# Designing a nanobody against a Parvimonas acetyltransferase

The target was the [ribosomal protein bS18]-alanine N-acetyltransferase from Parvimonas.

Target sequence: MILYRYAENKDVFDILSLDNENFSNNFKEAFYLEYIKNQRVIVAEKEENVIGYVIFNQILDEAEIYKIVVLKELRKKQIAFKIIEFLLNELKKNNVKKIFLEVRKNNIPAINLYKKCGFINIREIVDYYNNPKENGIMMLKEVV

Starting nanobody, numbered sequentially rather than by an antibody scheme: EVQLVESGGGLVQAGGSLRLSCVASGITVSKSKLAWYRQPPGNERDWVATIGLVFTNYADSVKGRFTVSRDNAKNTLYLQMNSLEPEDTATYYCWDLINGIWGQGTLVTVSS

Here is the predicted structure of the unmutated complex.
Amino acid sequence: MILYRYAENKDVFDILSLDNENFSNNFKEAFYLEYIKNQRVIVAEKEENVIGYVIFNQILDEAEIYKIVVLKELRKKQIAFKIIEFLLNELKKNNVKKIFLEVRKNNIPAINLYKKCGFINIREIVDYYNNPKENGIMMLKEVV
Amino acid sequence: EVQLVESGGGLVQAGGSLRLSCVASGITVSKSKLAWYRQPPGNERDWVATIGLVFTNYADSVKGRFTVSRDNAKNTLYLQMNSLEPEDTATYYCWDLINGIWGQGTLVTVSS
Repeated sequence: MILYRYAENKDVFDILSLDNENFSNNFKEAFYLEYIKNQRVIVAEKEENVIGYVIFNQILDEAEIYKIVVLKELRKKQIAFKIIEFLLNELKKNNVKKIFLEVRKNNIPAINLYKKCGFINIREIVDYYNNPKENGIMMLKEVV
Repeated sequence: EVQLVESGGGLVQAGGSLRLSCVASGITVSKSKLAWYRQPPGNERDWVATIGLVFTNYADSVKGRFTVSRDNAKNTLYLQMNSLEPEDTATYYCWDLINGIWGQGTLVTVSS
């Protein structure tokens, strides 16, 4: 059984562990703790372990998704989709009207997932990502 | 390689102003998500502000006093700090949300 909930401080080390790009240090931990404090992180929990998360921000009626991460072994099980569904429901409750994200241009599985969630491509951003250098695609969902 | 270099810190009287700079290389500031953090002496690093592609947001403690802006020609992020208080004393860091890179920091001391 997978539980979807707002993150708590106890989740921070699992979140850092899931972020395969991170070398843990106080600077990155402090960022996650601040967003957890402000209810800007949602986790997927299985058997008391964090198996995925989303980090986002909201200002007034607009939101921006920063990152979605799912444990590598579990990526084919629609966990990312369910994390996004939980987030979208919460943002709707908070009167969010527009939700933005960016994704690597060549990350076709993620783009298809976001389109399934109602996001559309709105802009291409040249050389947005590094290592490797790659264009980004900005996507938008309007909440009705 | 992405590098961020902060400058502009110093000693200032309460009520005064400072502008911090974060000069970037290896990224284009106008197309980046960047943040300012600060670490008060003996305390944890606190979020100050984030400037993204769509909107800018501020911590409640600095809202109305601090402003983040970009200078695209100089590839630089600014933090304009007005109405400074002793509680704003900290080492200020810029951070690249996309690539996970921190600057080395610049010290701001606000005297009574």

All structures and effects on binding were predicted by computer, and none was measured.

## The CDR2 and CDR3 loops

In round 1, Phe55Leu + Ile98Val was predicted to stabilize the complex, and this design became the reference for further mutations. In CDR2, Phe55 had rested against target Ile59, Glu62, Ala63 and Glu64. The more flexible leucine kept those partners, reached target Asn57 and Gln58, and made a backbone hydrogen bond to Glu64. In CDR3, Val98 met target Tyr128 and Tyr129 just as isoleucine had. Neither mutation was tested alone.

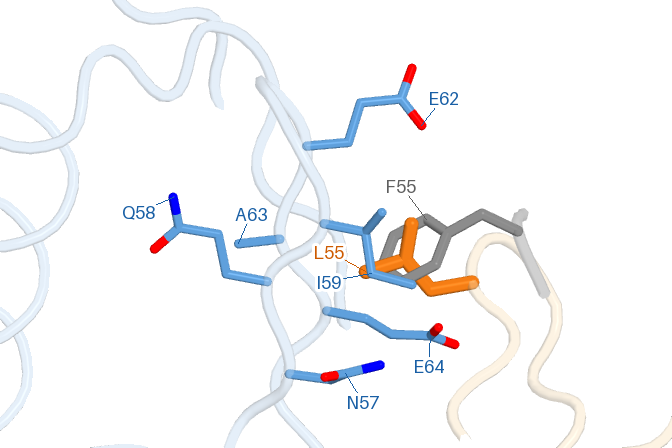
Phe55Leu beside target Asn57 to Ile59 and Glu62 to Glu64, with the old side chain gray, the new one orange and the target's residues blue. In every panel, a dashed line is a polar contact in that particular model; the description keeps to bonds found in a majority of the models.

Round 2, Gly100Phe, left predicted stability about the same, and the reference stood. Glycine had only grazed target Asn25, whereas the new ring lay against target Lys28. Binder Leu55 lost its backbone hydrogen bond, however, so gains and losses may have cancelled.

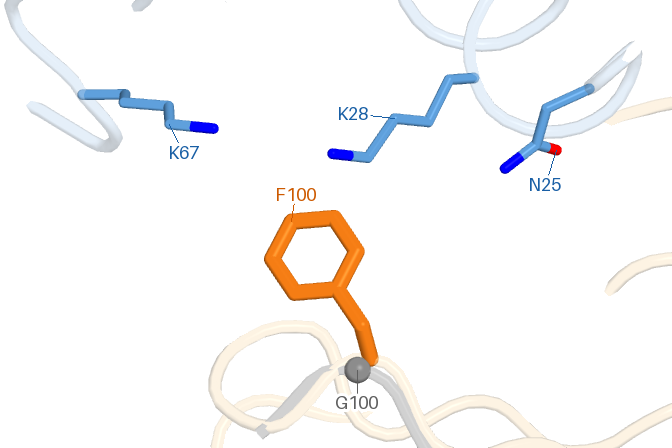
Gly100Phe with target Asn25, Lys28 and Lys67.

Asn57Tyr + Asn99Glu, in round 3, was predicted to destabilize the complex and was dropped. Binder Asn57 had hydrogen-bonded to target Tyr35 and Asn57, and tyrosine exchanged those bonds for broader packing on the target's strands. Glu99 still bonded to target Asn130, though no longer to its backbone, and gained a backbone bond to target Asn25. Either mutation could have been responsible.

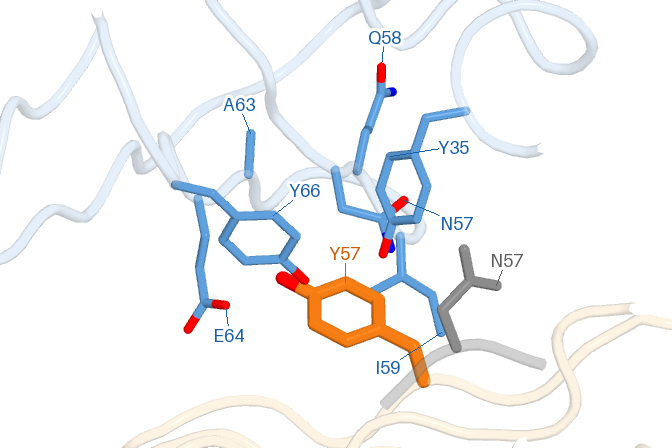
Binder Asn57Tyr among target residues including Tyr35, Asn57, Ile59 and Glu64.

Round 4 introduced Leu55Tyr + Thr56Lys, which was predicted to destabilize the complex severely and was discarded. In the reference, Leu55 fitted closely against the target's strands, while Thr56 only brushed target Asn57 and Ile59. The variant could not be placed reliably on the target, so its contacts were unknown.

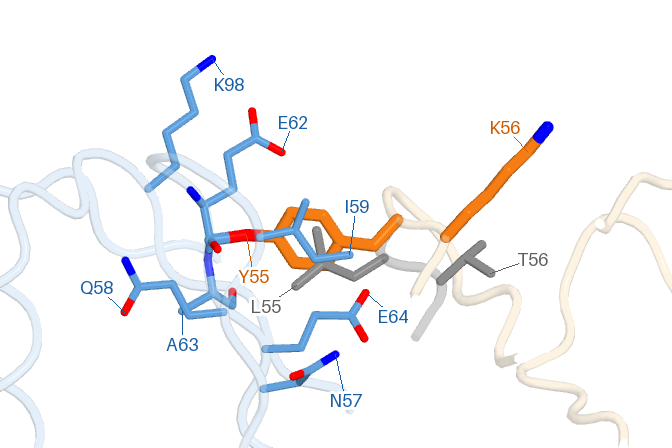
Leu55Tyr + Thr56Lys near target Asn57, Ile59, Glu62, Glu64 and Lys98.

With Leu55Ala in round 5, predicted stability hardly changed, and leucine stayed. Of leucine's target partners, alanine retained only Ile59, while binder Asn99 picked up contacts with target Tyr128 and Tyr129. Extensive packing at position 55 therefore seemed dispensable.

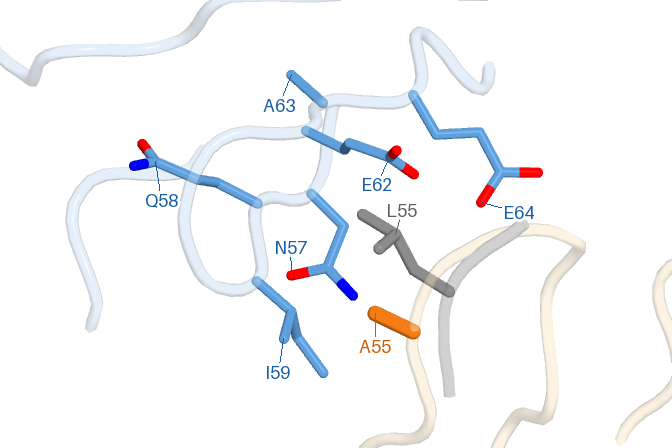
Leu55Ala with target Ile59 and the surrounding strand residues.

Round 6 combined Leu97Ala + Gly100Phe, a pair predicted to destabilize the complex and not retained. Leu97 had leaned on target Phe27, but alanine found no lasting partner. Phe100 now lay against target Phe31 and Lys67. Because Gly100Phe alone had been neutral, shortening the hydrophobic side chain at 97 was the likelier cause.

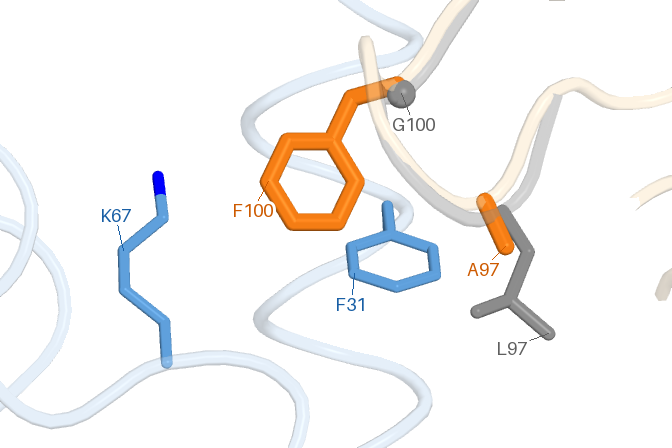
Leu97Ala + Gly100Phe near target Phe31 and Lys67, with the earlier binder superimposed on the new pose.

Leu55Asn, in round 7, was predicted neither to stabilize nor to destabilize the complex appreciably, leaving the reference in place. Asparagine kept the contact with target Ile59 and the backbone bond to target Glu64 but gave up leucine's other packing. A compact polar residue was apparently acceptable here too.

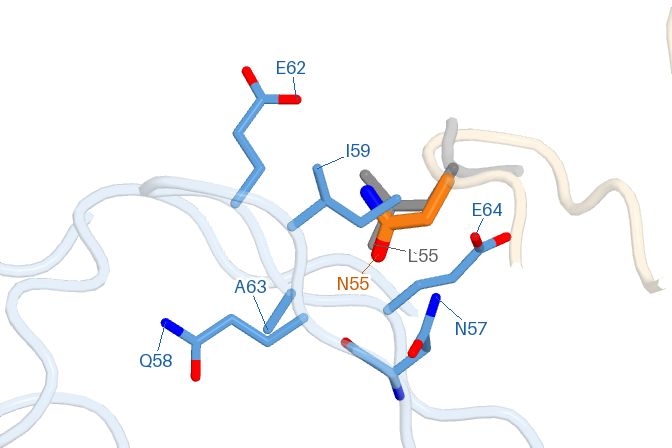
Leu55Asn with target Ile59, Glu64 and their neighbors.

In round 8, Leu55Tyr alone was predicted to destabilize the complex greatly and was set aside. Leucine's fit against the target's strands gave way to no dependable binding arrangement, so tyrosine could produce the result of round 4 without Thr56Lys. Since the starting phenylalanine and the polar asparagine had both been accommodated, the trouble may have been a hydroxyl extending an already large, rigid ring.

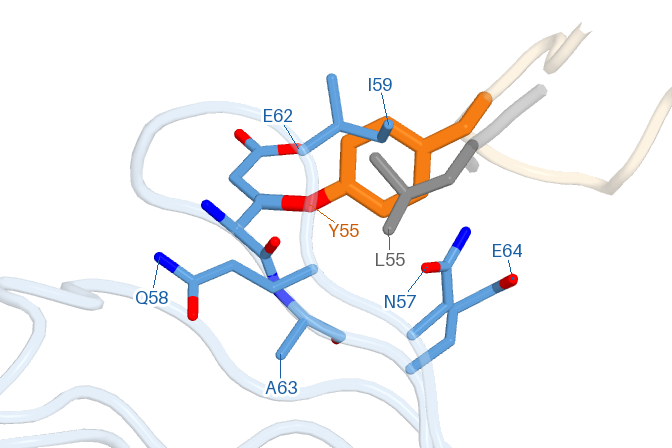
Leu55Tyr beside target Asn57 to Ile59 and Glu62 to Glu64.

## CDR1 and the target's aromatic patch

Round 9, Lys31Asn + Trp95His, was predicted to stabilize the complex and gave a new reference. In CDR1, Asn31 kept lysine's contact with target Ile125 and added a hydrogen bond to target Arg123. Trp95 had lain against target Asn26 and Phe27, whereas histidine made no persistent contact. Replacing a positive charge near an arginine with a hydrogen-bond partner plausibly helped, although the two mutations were not separated.

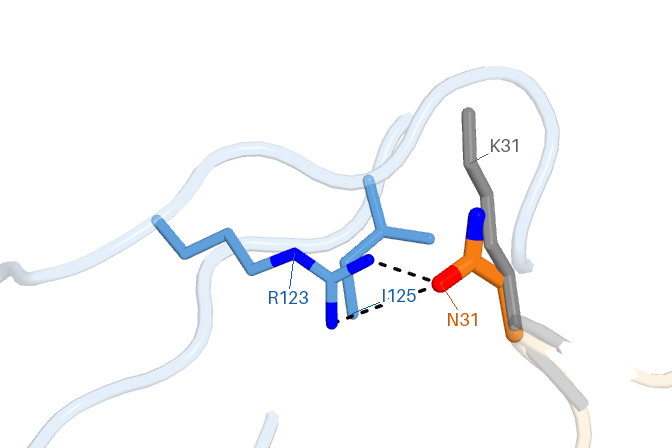
Lys31Asn with target Arg123 and Ile125.

Leu97Met followed in round 10, was predicted to stabilize the complex further, and was carried forward. Leucine had reached only target Phe27, while methionine touched Phe27, Phe31 and Tyr66. Its longer, unbranched chain and polarizable sulfur probably suited this group of aromatic rings, consistent with the cost of shortening the side chain suggested by round 6.

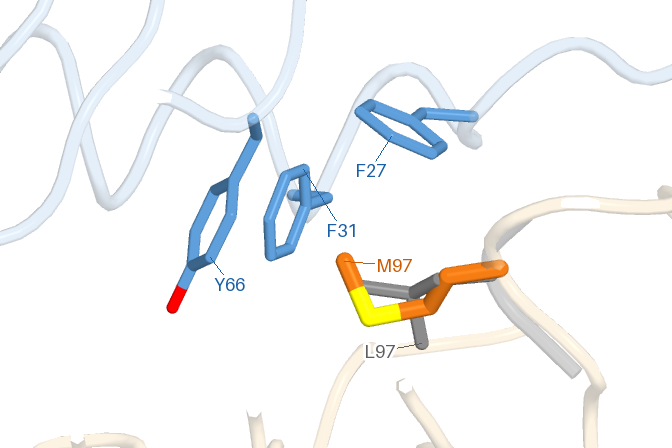
Leu97Met among target Phe27, Phe31 and Tyr66.

## Along the target's strands

In round 11, Asn31Gly + Leu55Trp was predicted to destabilize the complex sharply and was rejected. Glycine removed the side chain that had bonded to target Arg123, and tryptophan put a double ring where leucine had met the strands. No trustworthy pose emerged to show new contacts. Crowding at 55 would agree with the tyrosine results, but glycine may also have contributed.

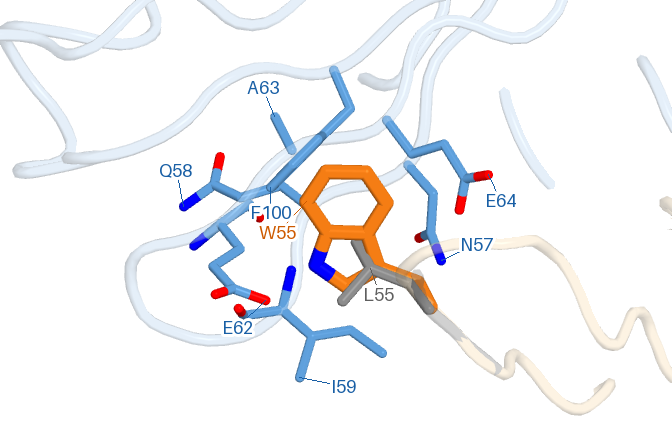
Leu55Trp overlaid on the earlier design's pose, near target Ile59, Glu64 and Phe100.

Round 12 made the single binder mutation Asn57Leu, which was predicted to destabilize the complex strongly and was not kept. Leucine still touched target Tyr35 and Asn57 but could not form the amide's hydrogen bonds to them, and binder Met97 lost contact with target Phe31. As leucine and asparagine are similar in size, the result pointed to those bonds, which had also disappeared in round 3.

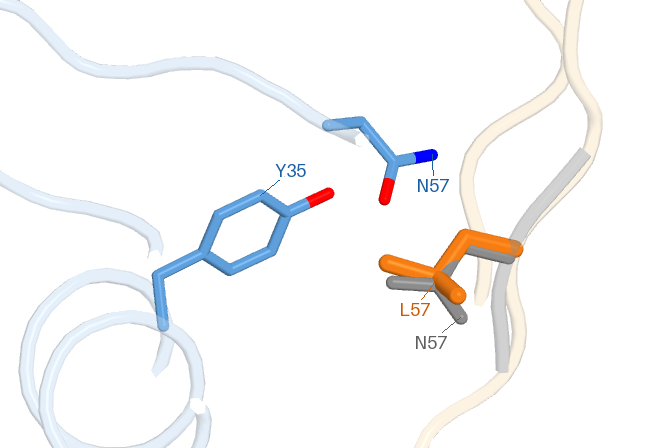
Binder Asn57Leu facing target Tyr35 and Asn57.

Lys33Gln, in round 13, had little predicted effect on stability, so lysine remained. Lys33 had formed salt bridges with target Glu64 and Glu102 and a hydrogen bond to the backbone of target Ile65. Glutamine stayed against target Tyr66 and hydrogen-bonded to target Glu102 and Tyr128, which may have compensated for the missing charge.

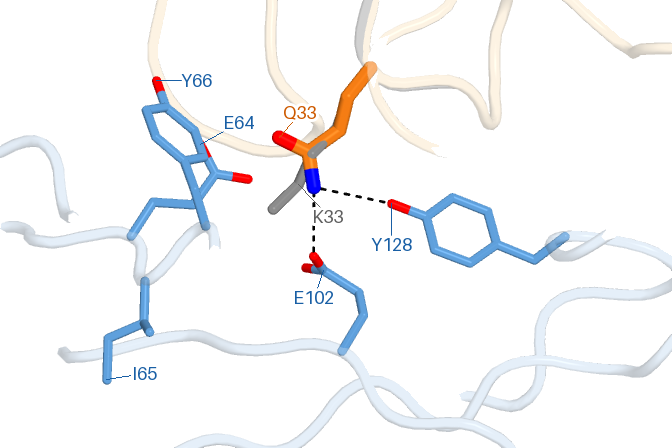
Lys33Gln with target Glu64, Ile65, Tyr66, Glu102 and Tyr128.

## Charged residues beside hydrophobic surfaces

The round 14 pair, Met97Glu + Gly100Glu, was predicted to destabilize the complex and went no further. Glu97 only skimmed target Phe31, where methionine had engaged the whole aromatic patch. Position 100, previously almost free of contact, gained a salt bridge to target Lys28. That bridge apparently could not offset the loss of hydrophobic packing.

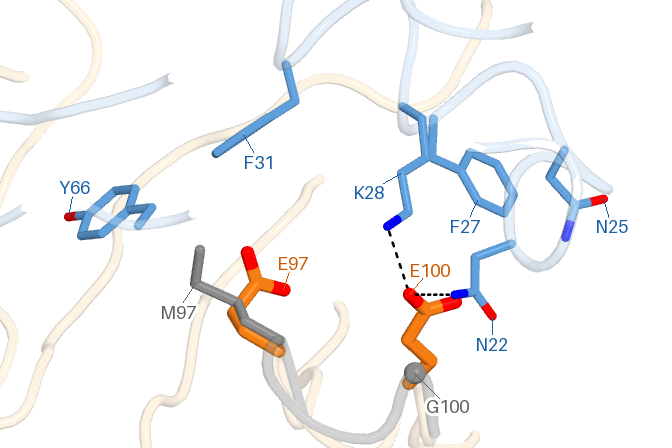
Met97Glu + Gly100Glu near target Asn25, Phe27, Lys28, Phe31 and Tyr66.

Round 15 brought Asn31Asp + Val54Pro, which was predicted to stabilize the complex and became the reference. Asp31 turned the hydrogen bond with target Arg123 into a salt bridge. Pro54 kept valine's packing against target Phe100 but lost its contacts with target Glu64, including a backbone bond. Binder His95 and Met97 also gained hydrogen bonds to target Asn26. Charge pairing, a stiffer CDR2 or both could have explained the gain.

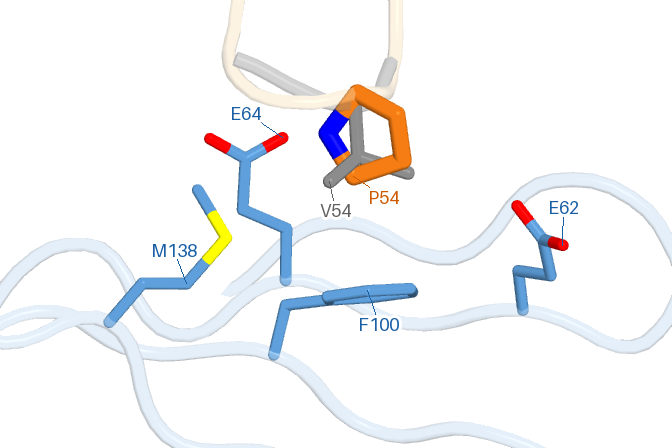
Val54Pro with target Glu62, Glu64, Phe100 and Met138.

In round 16, Asp31Lys + His95Tyr was predicted to destabilize the complex, and the reference held. Lys31 still touched target Ile125 but lost the salt bridge to Arg123. Tyr95 preserved histidine's bond to the backbone of target Asn26, although binder Met97 lost its own bond to that residue. The charge reversal fitted rounds 9 and 15 as an explanation, but position 31 was never changed alone.

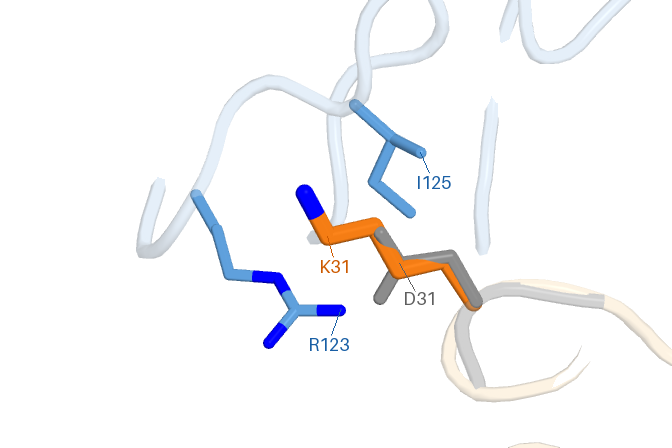
Asp31Lys beside target Arg123 and Ile125.

Leu53Tyr + Val98Arg, in round 17, was predicted to destabilize the complex by a wide margin and was discarded. Tyr53 kept target Met138 and reached Phe100, but gave up leucine's contact with target Tyr128 and its backbone bond to Glu64. Binder Leu55 lost its bond to Glu64 too. Arg98 retained valine's tyrosine partners and added a salt bridge to target Glu102. A disturbed CDR2 backbone was one possible cause, though arginine may have shared the responsibility.

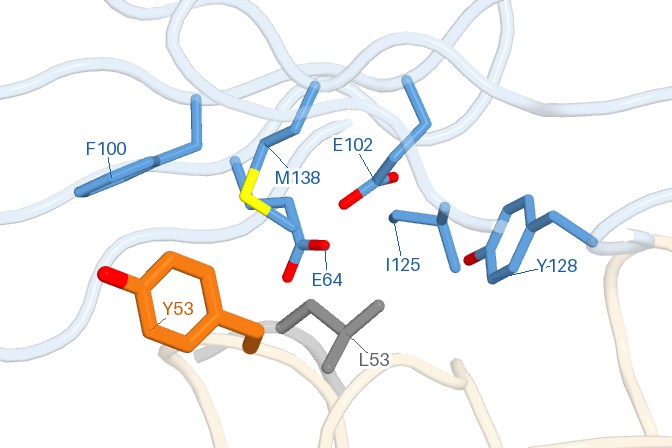
Leu53Tyr among target residues including Glu64, Phe100, Tyr128 and Met138.

## The whole interface

The best design was that of round 15, carrying Lys31Asp + Val54Pro + Phe55Leu + Trp95His + Leu97Met + Ile98Val. Together these mutations were predicted to stabilize the complex greatly relative to the start, and the interface was modelled with confidence.

Final sequence: EVQLVESGGGLVQAGGSLRLSCVASGITVSDSKLAWYRQPPGNERDWVATIGLPLTNYADSVKGRFTVSRDNAKNTLYLQMNSLEPEDTATYYCHDMVNGIWGQGTLVTVSS

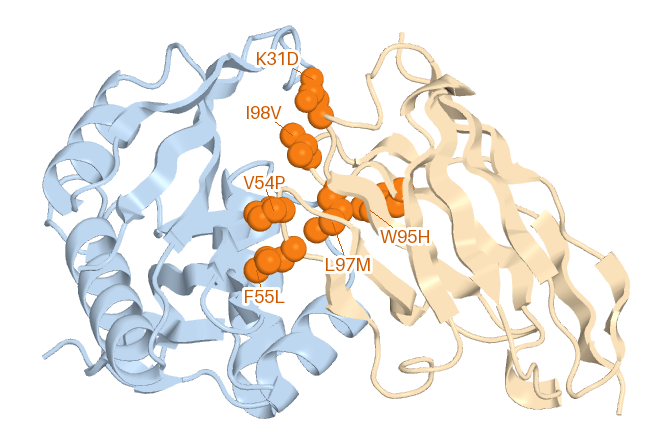
The final complex, with the target pale blue, the binder pale orange and side chains that differ from the start as orange spheres.

The predictions most directly favored a flexible hydrophobic methionine at binder position 97, against target Phe27, Phe31 and Tyr66, and a hydrogen-bonding asparagine at 57, facing target Tyr35 and Asn57. Paired mutations suggested aspartate at 31, opposite target Arg123. In CDR2, the preferred design held Pro54 against target Phe100, with Leu53 and Leu55 making backbone bonds to target Glu64, while in CDR3 Val98 lay against target Tyr128 and Tyr129.

Some binder positions allowed alternatives: 55 accepted alanine or asparagine, 33 accepted glutamine, and 100 accepted phenylalanine. The predictions disfavored tyrosine and probably tryptophan at 55, as well as leucine at 57. Within pairs, they also disfavored alanine or glutamate at 97, lysine at 31, and tyrosine at 53 together with arginine at 98. Overall, they favored moderately sized side chains matched to the local chemistry, and an added ring or salt bridge was no guarantee of a more stable predicted complex.